The target was a halobacterial output domain-containing protein from Halobacteriales, possibly a single domain of the full protein. Its site was largely acidic, comprising an N-terminal strand and adjoining loops, with a basic patch on neighboring structure. The binder was an antibody Fv.

Target sequence: MYEYELDDDEPPSEGIPMVVAAVEDCSLTEMTQLGKRIDPDALNRLLEEAPDDEMRVRFRYSGYGVSVTCDEVRVDEAPADFP

Starting Fv: VH: QVQLKESGPGLVQPSQTLSLTCTVSGFSLTSSSINWVRQATGRGLEWMGGVKAKGRIKYNSALKSRLTITRDTSKSQVFLKMHSLQSEDTATYYCARTPPEIIPTILGMDAWGQGTTVTVSS VL: DIQMTQSPASLSASLGETVTIECRASEDIEGYLAWYQQKPGKSPQLLIYNANSLFTGVPSRFSGSGSGTQYSLKINSLQSEDVASYFCQHNDRYPWTFGGGTKLELK

Numbering is sequential along each chain. Binder residues are marked VH or VL, and unmarked residues belong to the target. Initially, VH CDR-H3 lay along Met1 to Glu5, basic residues of CDR-H2 met carboxylates including Asp7, Asp8, Asp71 and Glu72, and VL faced Arg56, Arg58 and Arg74. Each step altered the incumbent, the best design so far, and was compared with it. All structures and outcomes were computed, and none was confirmed by experiment.

Step 1, VH K52R + VL Y94R, ranked higher and became the incumbent. VH Lys52 had packed against Glu5 and formed a salt bridge with Glu72. Arginine kept both contacts and added bridges to Glu3 and Asp71, although VH Arg56 lost its own bridge to Asp71. VL Tyr94 had only grazed Glu72, whereas arginine paired with it. Broad guanidinium groups plausibly suited this cluster of carboxylates, but neither substitution was tested alone.

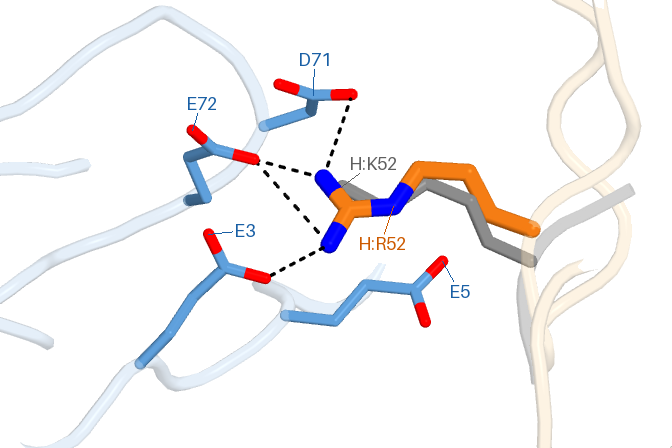
VH K52R beside Glu3, Glu5, Asp71 and Glu72, with the old side chain gray, the new one orange and target residues blue. The close-ups each come from a single predicted structure, whose polar contacts are dashed; the text follows the consensus of the predictions, so the two can differ.

In step 2, VH K58R + VH T105N ranked far lower. VH Lys58 had bridged to Asp71, while VH Thr105 had packed against Tyr2 and Glu3 and hydrogen-bonded to the backbones of Met1 and Glu3. The variant could not be placed reliably on the target, so no new contacts were available to explain the drop.

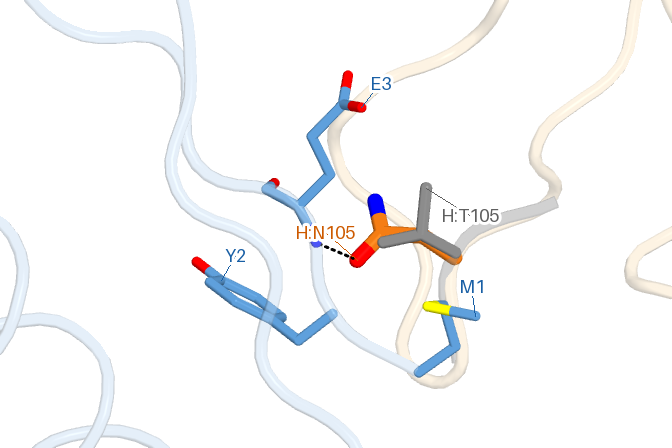
VH T105N with Met1, Tyr2 and Glu3.

VL E30D + VL N50F ranked worse in step 3. The shorter aspartate still lay against Arg58 and Phe82 but lost the glutamate's salt bridge to Arg58. VL Phe50 packed against Met1 and Asp76, where asparagine had merely brushed Met1. An aromatic ring beside a carboxylate may have been a poor match, though the two effects could not be separated.

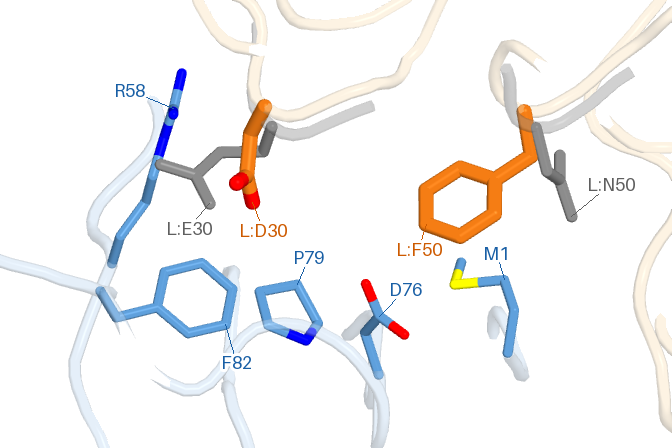
VL E30D + VL N50F with Met1, Arg58, Asp76 and Phe82.

Step 4 introduced VH S32G + VH L107R, which ranked lower. VH position 32 made no stable target contact in either form. VH Leu107 had packed against Met1, Glu3 and Arg74. Arginine retained Met1 and bridged to Glu3, but brought its positive charge close to Arg74. Repulsion may have outweighed the new ion pair, and glycine may also have loosened CDR-H1.

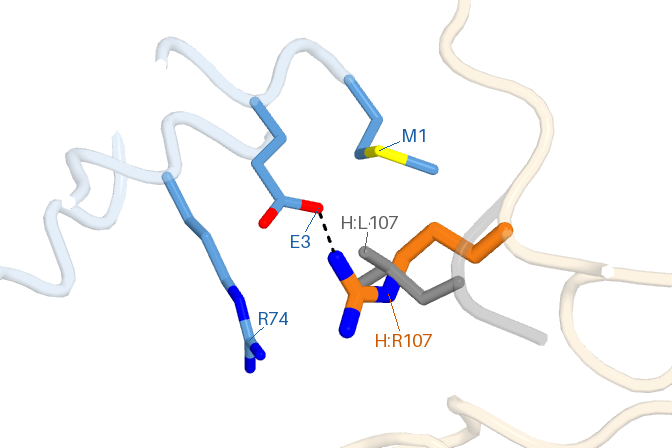
VH L107R with Met1, Glu3 and Arg74.

The pair in step 5, VH E101D + VH L107R, also ranked below the incumbent. VH Glu101 had run along Glu3, Tyr4 and Glu5 and hydrogen-bonded to the Glu5 backbone, despite the nearby like charge. Aspartate, one methylene shorter, contacted only Tyr2, through packing and a hydrogen bond. VH Arg107 again sat between the opposite charges of Glu3 and Arg74, so either substitution could have been costly.

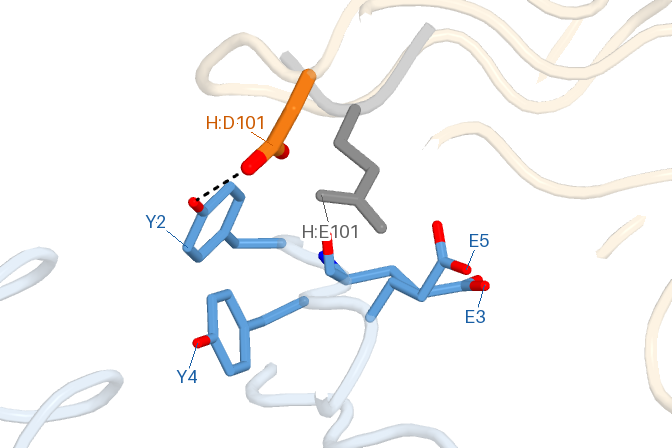
VH E101D with Tyr2, Glu3, Tyr4 and Glu5.

Step 6, VH R56I + VL D92F, ranked worse. VH Arg56 had bridged to Asp8, packed against Asp71 and hydrogen-bonded to the backbones of Leu6 and Asp7. Isoleucine, which cannot make such polar contacts through its side chain, scarcely reached the target. VL Phe92 packed against the target's Arg56 and made a backbone hydrogen bond with it, but gave up the aspartate's bridges to Arg56 and Arg58. Charge complementarity was thus reduced in both chains.

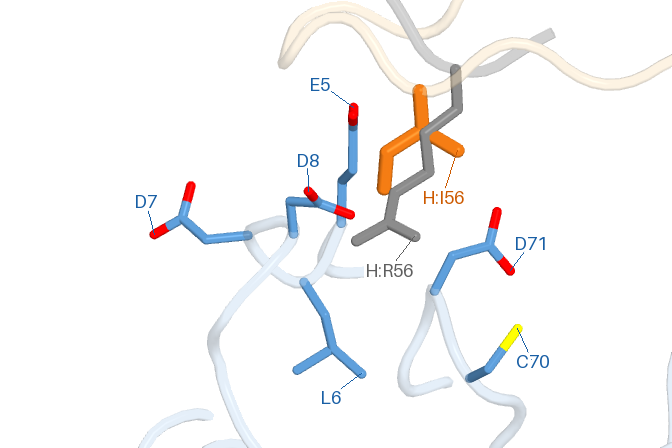
VH R56I with Glu5, Leu6, Asp7, Asp8 and Asp71.

A lower rank followed VH T105H + VL D28S in step 7. Histidine preserved the main-chain hydrogen bond with Met1 and packed against Met1 and Glu3, but lost threonine's packing on Tyr2 and its hydrogen bond to the Glu3 backbone. The small hydroxyl side chain may have fitted the strand better. VL position 28 made only marginal contact with Arg58 before and after.

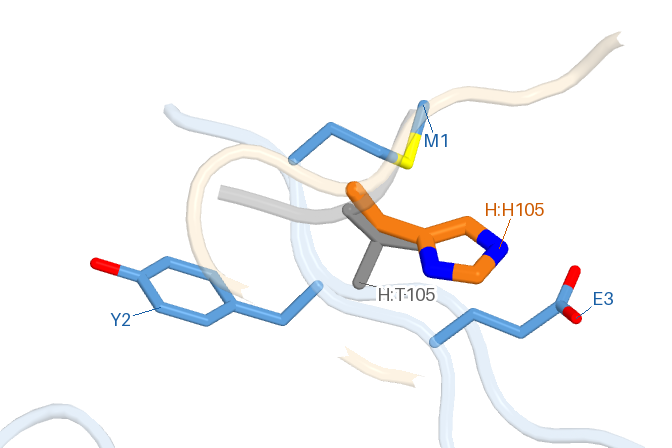
VH T105H with Met1, Tyr2 and Glu3.

In step 8, VH I103G + VH T105Q ranked worse. Glycine removed the packing of VH Ile103 against Tyr2, although VH Pro104 now met that ring. Glutamine kept threonine's packing and the Met1 bond but not the bond to the Glu3 backbone. VH Glu101 also stopped packing against Glu3 and Tyr4, suggesting a looser fit of CDR-H3 along the strand.

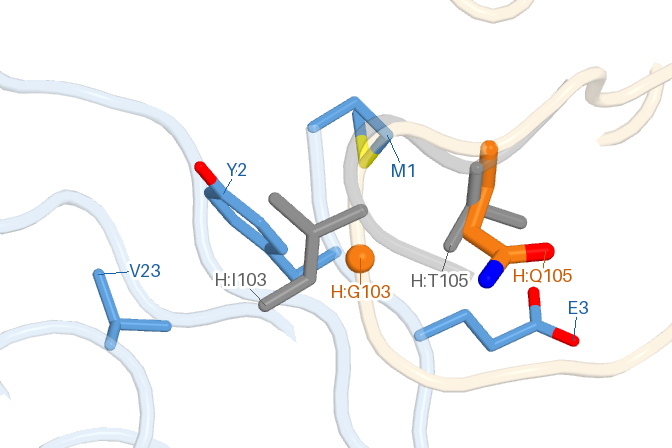
VH I103G + VH T105Q with Met1, Tyr2, Glu3 and Val23.

Step 9 combined VH T105N + VH L107R and ranked lower. Asparagine reproduced the contacts of threonine, including both hydrogen bonds. VH Arg107 lost all of leucine's packing and again bridged to Glu3 while crowding the charge of Arg74, making it the likelier cause. The retained asparagine contacts also cast suspicion on VH K58R in step 2, without proving it responsible.

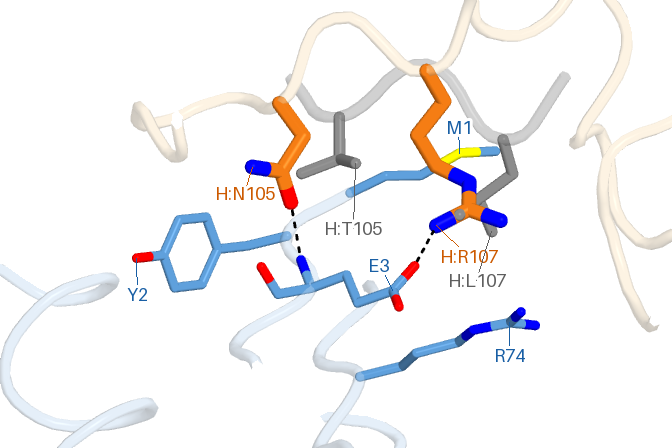
VH T105N + VH L107R with Met1, Tyr2, Glu3 and Arg74.

VL E30Y + VL D92I, in step 10, ranked worse. Tyrosine lay against Arg58 but lost the glutamate's salt bridge and its contact with Phe82. Isoleucine only skimmed Arg56 and Arg74, where aspartate had paired with Arg56 and Arg58. Removing both acids left this basic patch without its salt bridges, a plausible reason for the decline.

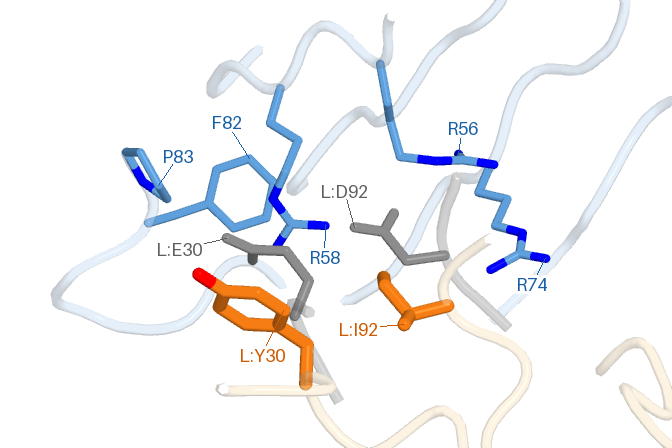
VL E30Y + VL D92I with Arg56, Arg58, Arg74 and Phe82.

Step 11, VL N91S alone, left the rank essentially unchanged and was not adopted. Both residues hydrogen-bonded to Arg74 through their own backbone, which probably explains why the side-chain change mattered little.

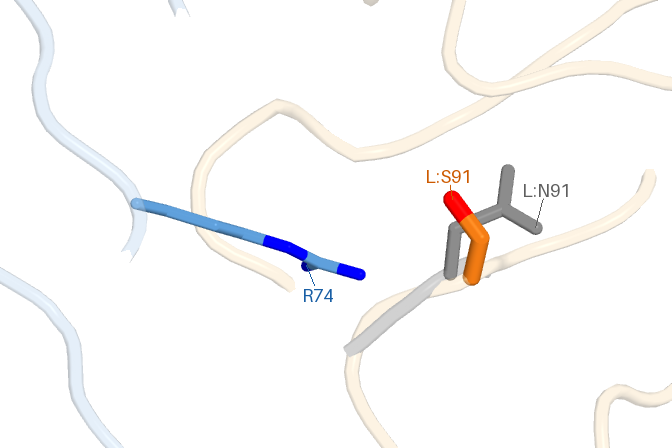
VL N91S with Arg74.

The single substitution VH P104F ranked lower in step 12. Proline had lightly touched Met1, and phenylalanine was similarly peripheral to Met1 and Tyr2. Nearby contacts were gained, while the bridge from VH Lys64 to Asp52 was lost. The contacts gave no clear explanation, though proline may have helped hold CDR-H3 in shape.

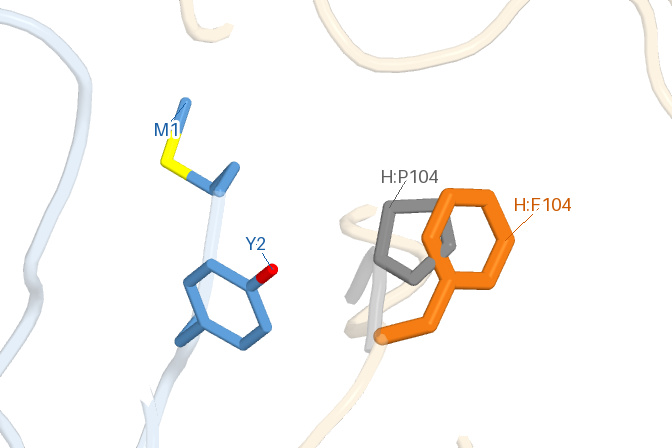
VH P104F with Met1 and Tyr2.

In step 13, VH E101I + VL D92Y ranked worse. Isoleucine packed only against Tyr2, abandoning the glutamate's contacts from Glu3 to Glu5, as aspartate had. VL Tyr92 made a backbone hydrogen bond to Arg74 but lost the bridges to Arg56 and Arg58. Relieving the like charge near Glu5 apparently did not compensate for these combined losses.

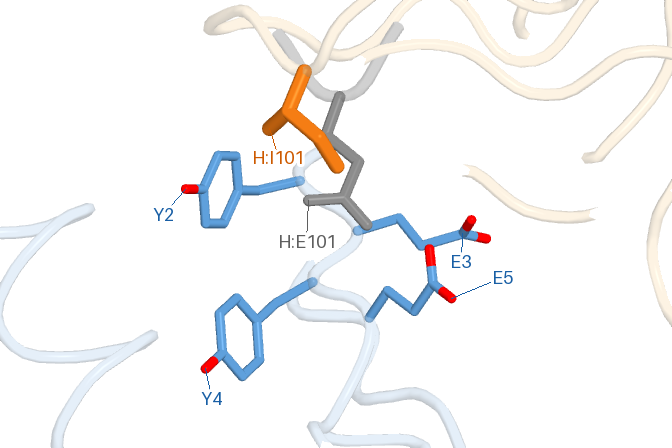
VH E101I with Tyr2, Glu3, Tyr4 and Glu5.

Step 14, VL E30F, ranked higher and replaced the incumbent. Phenylalanine packed against Arg58 and Phe82, as glutamate had, without the salt bridge. VL Asp92 gained a bridge to Arg74, and VL Tyr32 a hydrogen bond to Asp76. An aromatic face can stack with both guanidinium and phenyl groups, which may explain the gain. The bridge from VL position 30 was therefore dispensable here. Tyrosine in step 10 had missed Phe82 and been accompanied by the loss of VL Asp92.

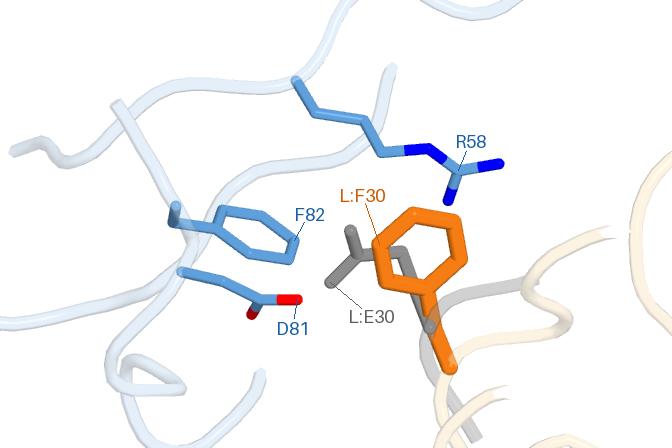
VL E30F with Arg58, Asp81 and Phe82.

VL D28H + VL R93Q ranked better in step 15 and was carried forward. In the incumbent, VL Asp28 lay near the like charge of Asp81. Histidine instead packed against Asp81 and hydrogen-bonded to it. VL position 93 remained at the fringe of Glu54 and Arg56. The contacts pointed to the histidine, although glutamine's contribution was not isolated.

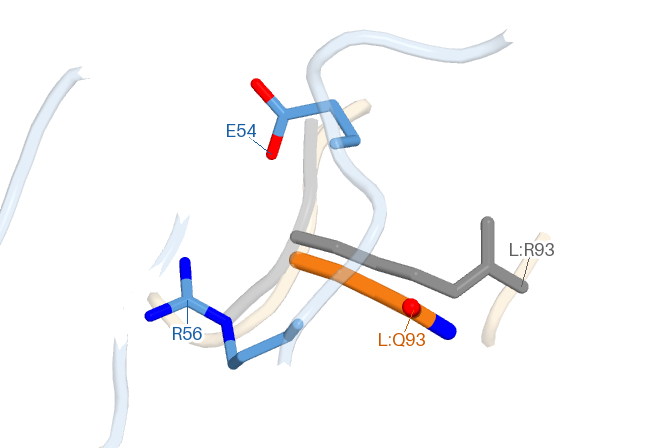
VL R93Q with Glu54 and Arg56.

The best design overall carried VH K52R + VL D28H + VL E30F + VL R93Q + VL Y94R. It ranked far higher than the starting Fv, and its interface was predicted with confidence.

Final Fv: VH: QVQLKESGPGLVQPSQTLSLTCTVSGFSLTSSSINWVRQATGRGLEWMGGVRAKGRIKYNSALKSRLTITRDTSKSQVFLKMHSLQSEDTATYYCARTPPEIIPTILGMDAWGQGTTVTVSS VL: DIQMTQSPASLSASLGETVTIECRASEHIFGYLAWYQQKPGKSPQLLIYNANSLFTGVPSRFSGSGSGTQYSLKINSLQSEDVASYFCQHNDQRPWTFGGGTKLELK

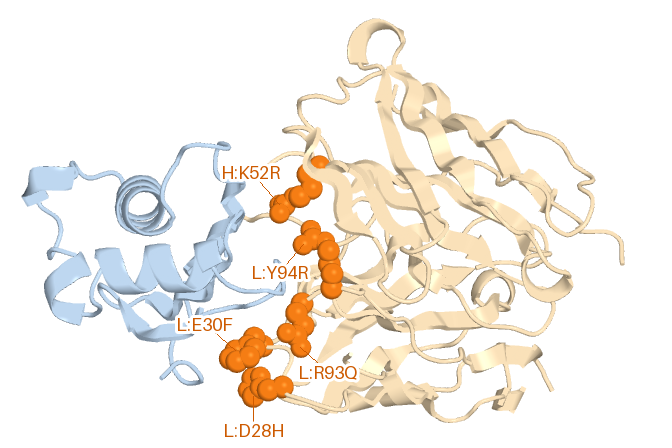
The final complex, with the target pale blue, the binder pale orange and side chains that differ from the start as orange spheres.

The predictions favored a binder that matched charge locally. The acidic surface was best met by VH Arg52, Lys54, Arg56 and Lys58 together with VL Arg94, while the basic patch of Arg56, Arg58 and Arg74 favored an acid at VL position 92. Along the N-terminal strand, the preferred set was a long glutamate at VH 101, isoleucine at VH 103 against Tyr2 and Val23, proline at VH 104, a small hydrogen-bonding threonine at VH 105 and uncharged leucine at VH 107. Near the target's C terminus, the predictions favored phenylalanine at VL 30 against Arg58 and Phe82, and a hydrogen-bonding partner for Asp81 at VL 28. VL 91 tolerated serine or asparagine.

Designs ranked lower when they placed arginine at VH 107 beside Arg74, replaced VH Arg56 or VL Asp92 with uncharged, bulky residues, or disturbed the fit of CDR-H3 along the strand. The largest drop came with VH K58R + VH T105N. Most of these substitutions were tested in pairs, so the predictions argued more firmly against the combinations than against any one member.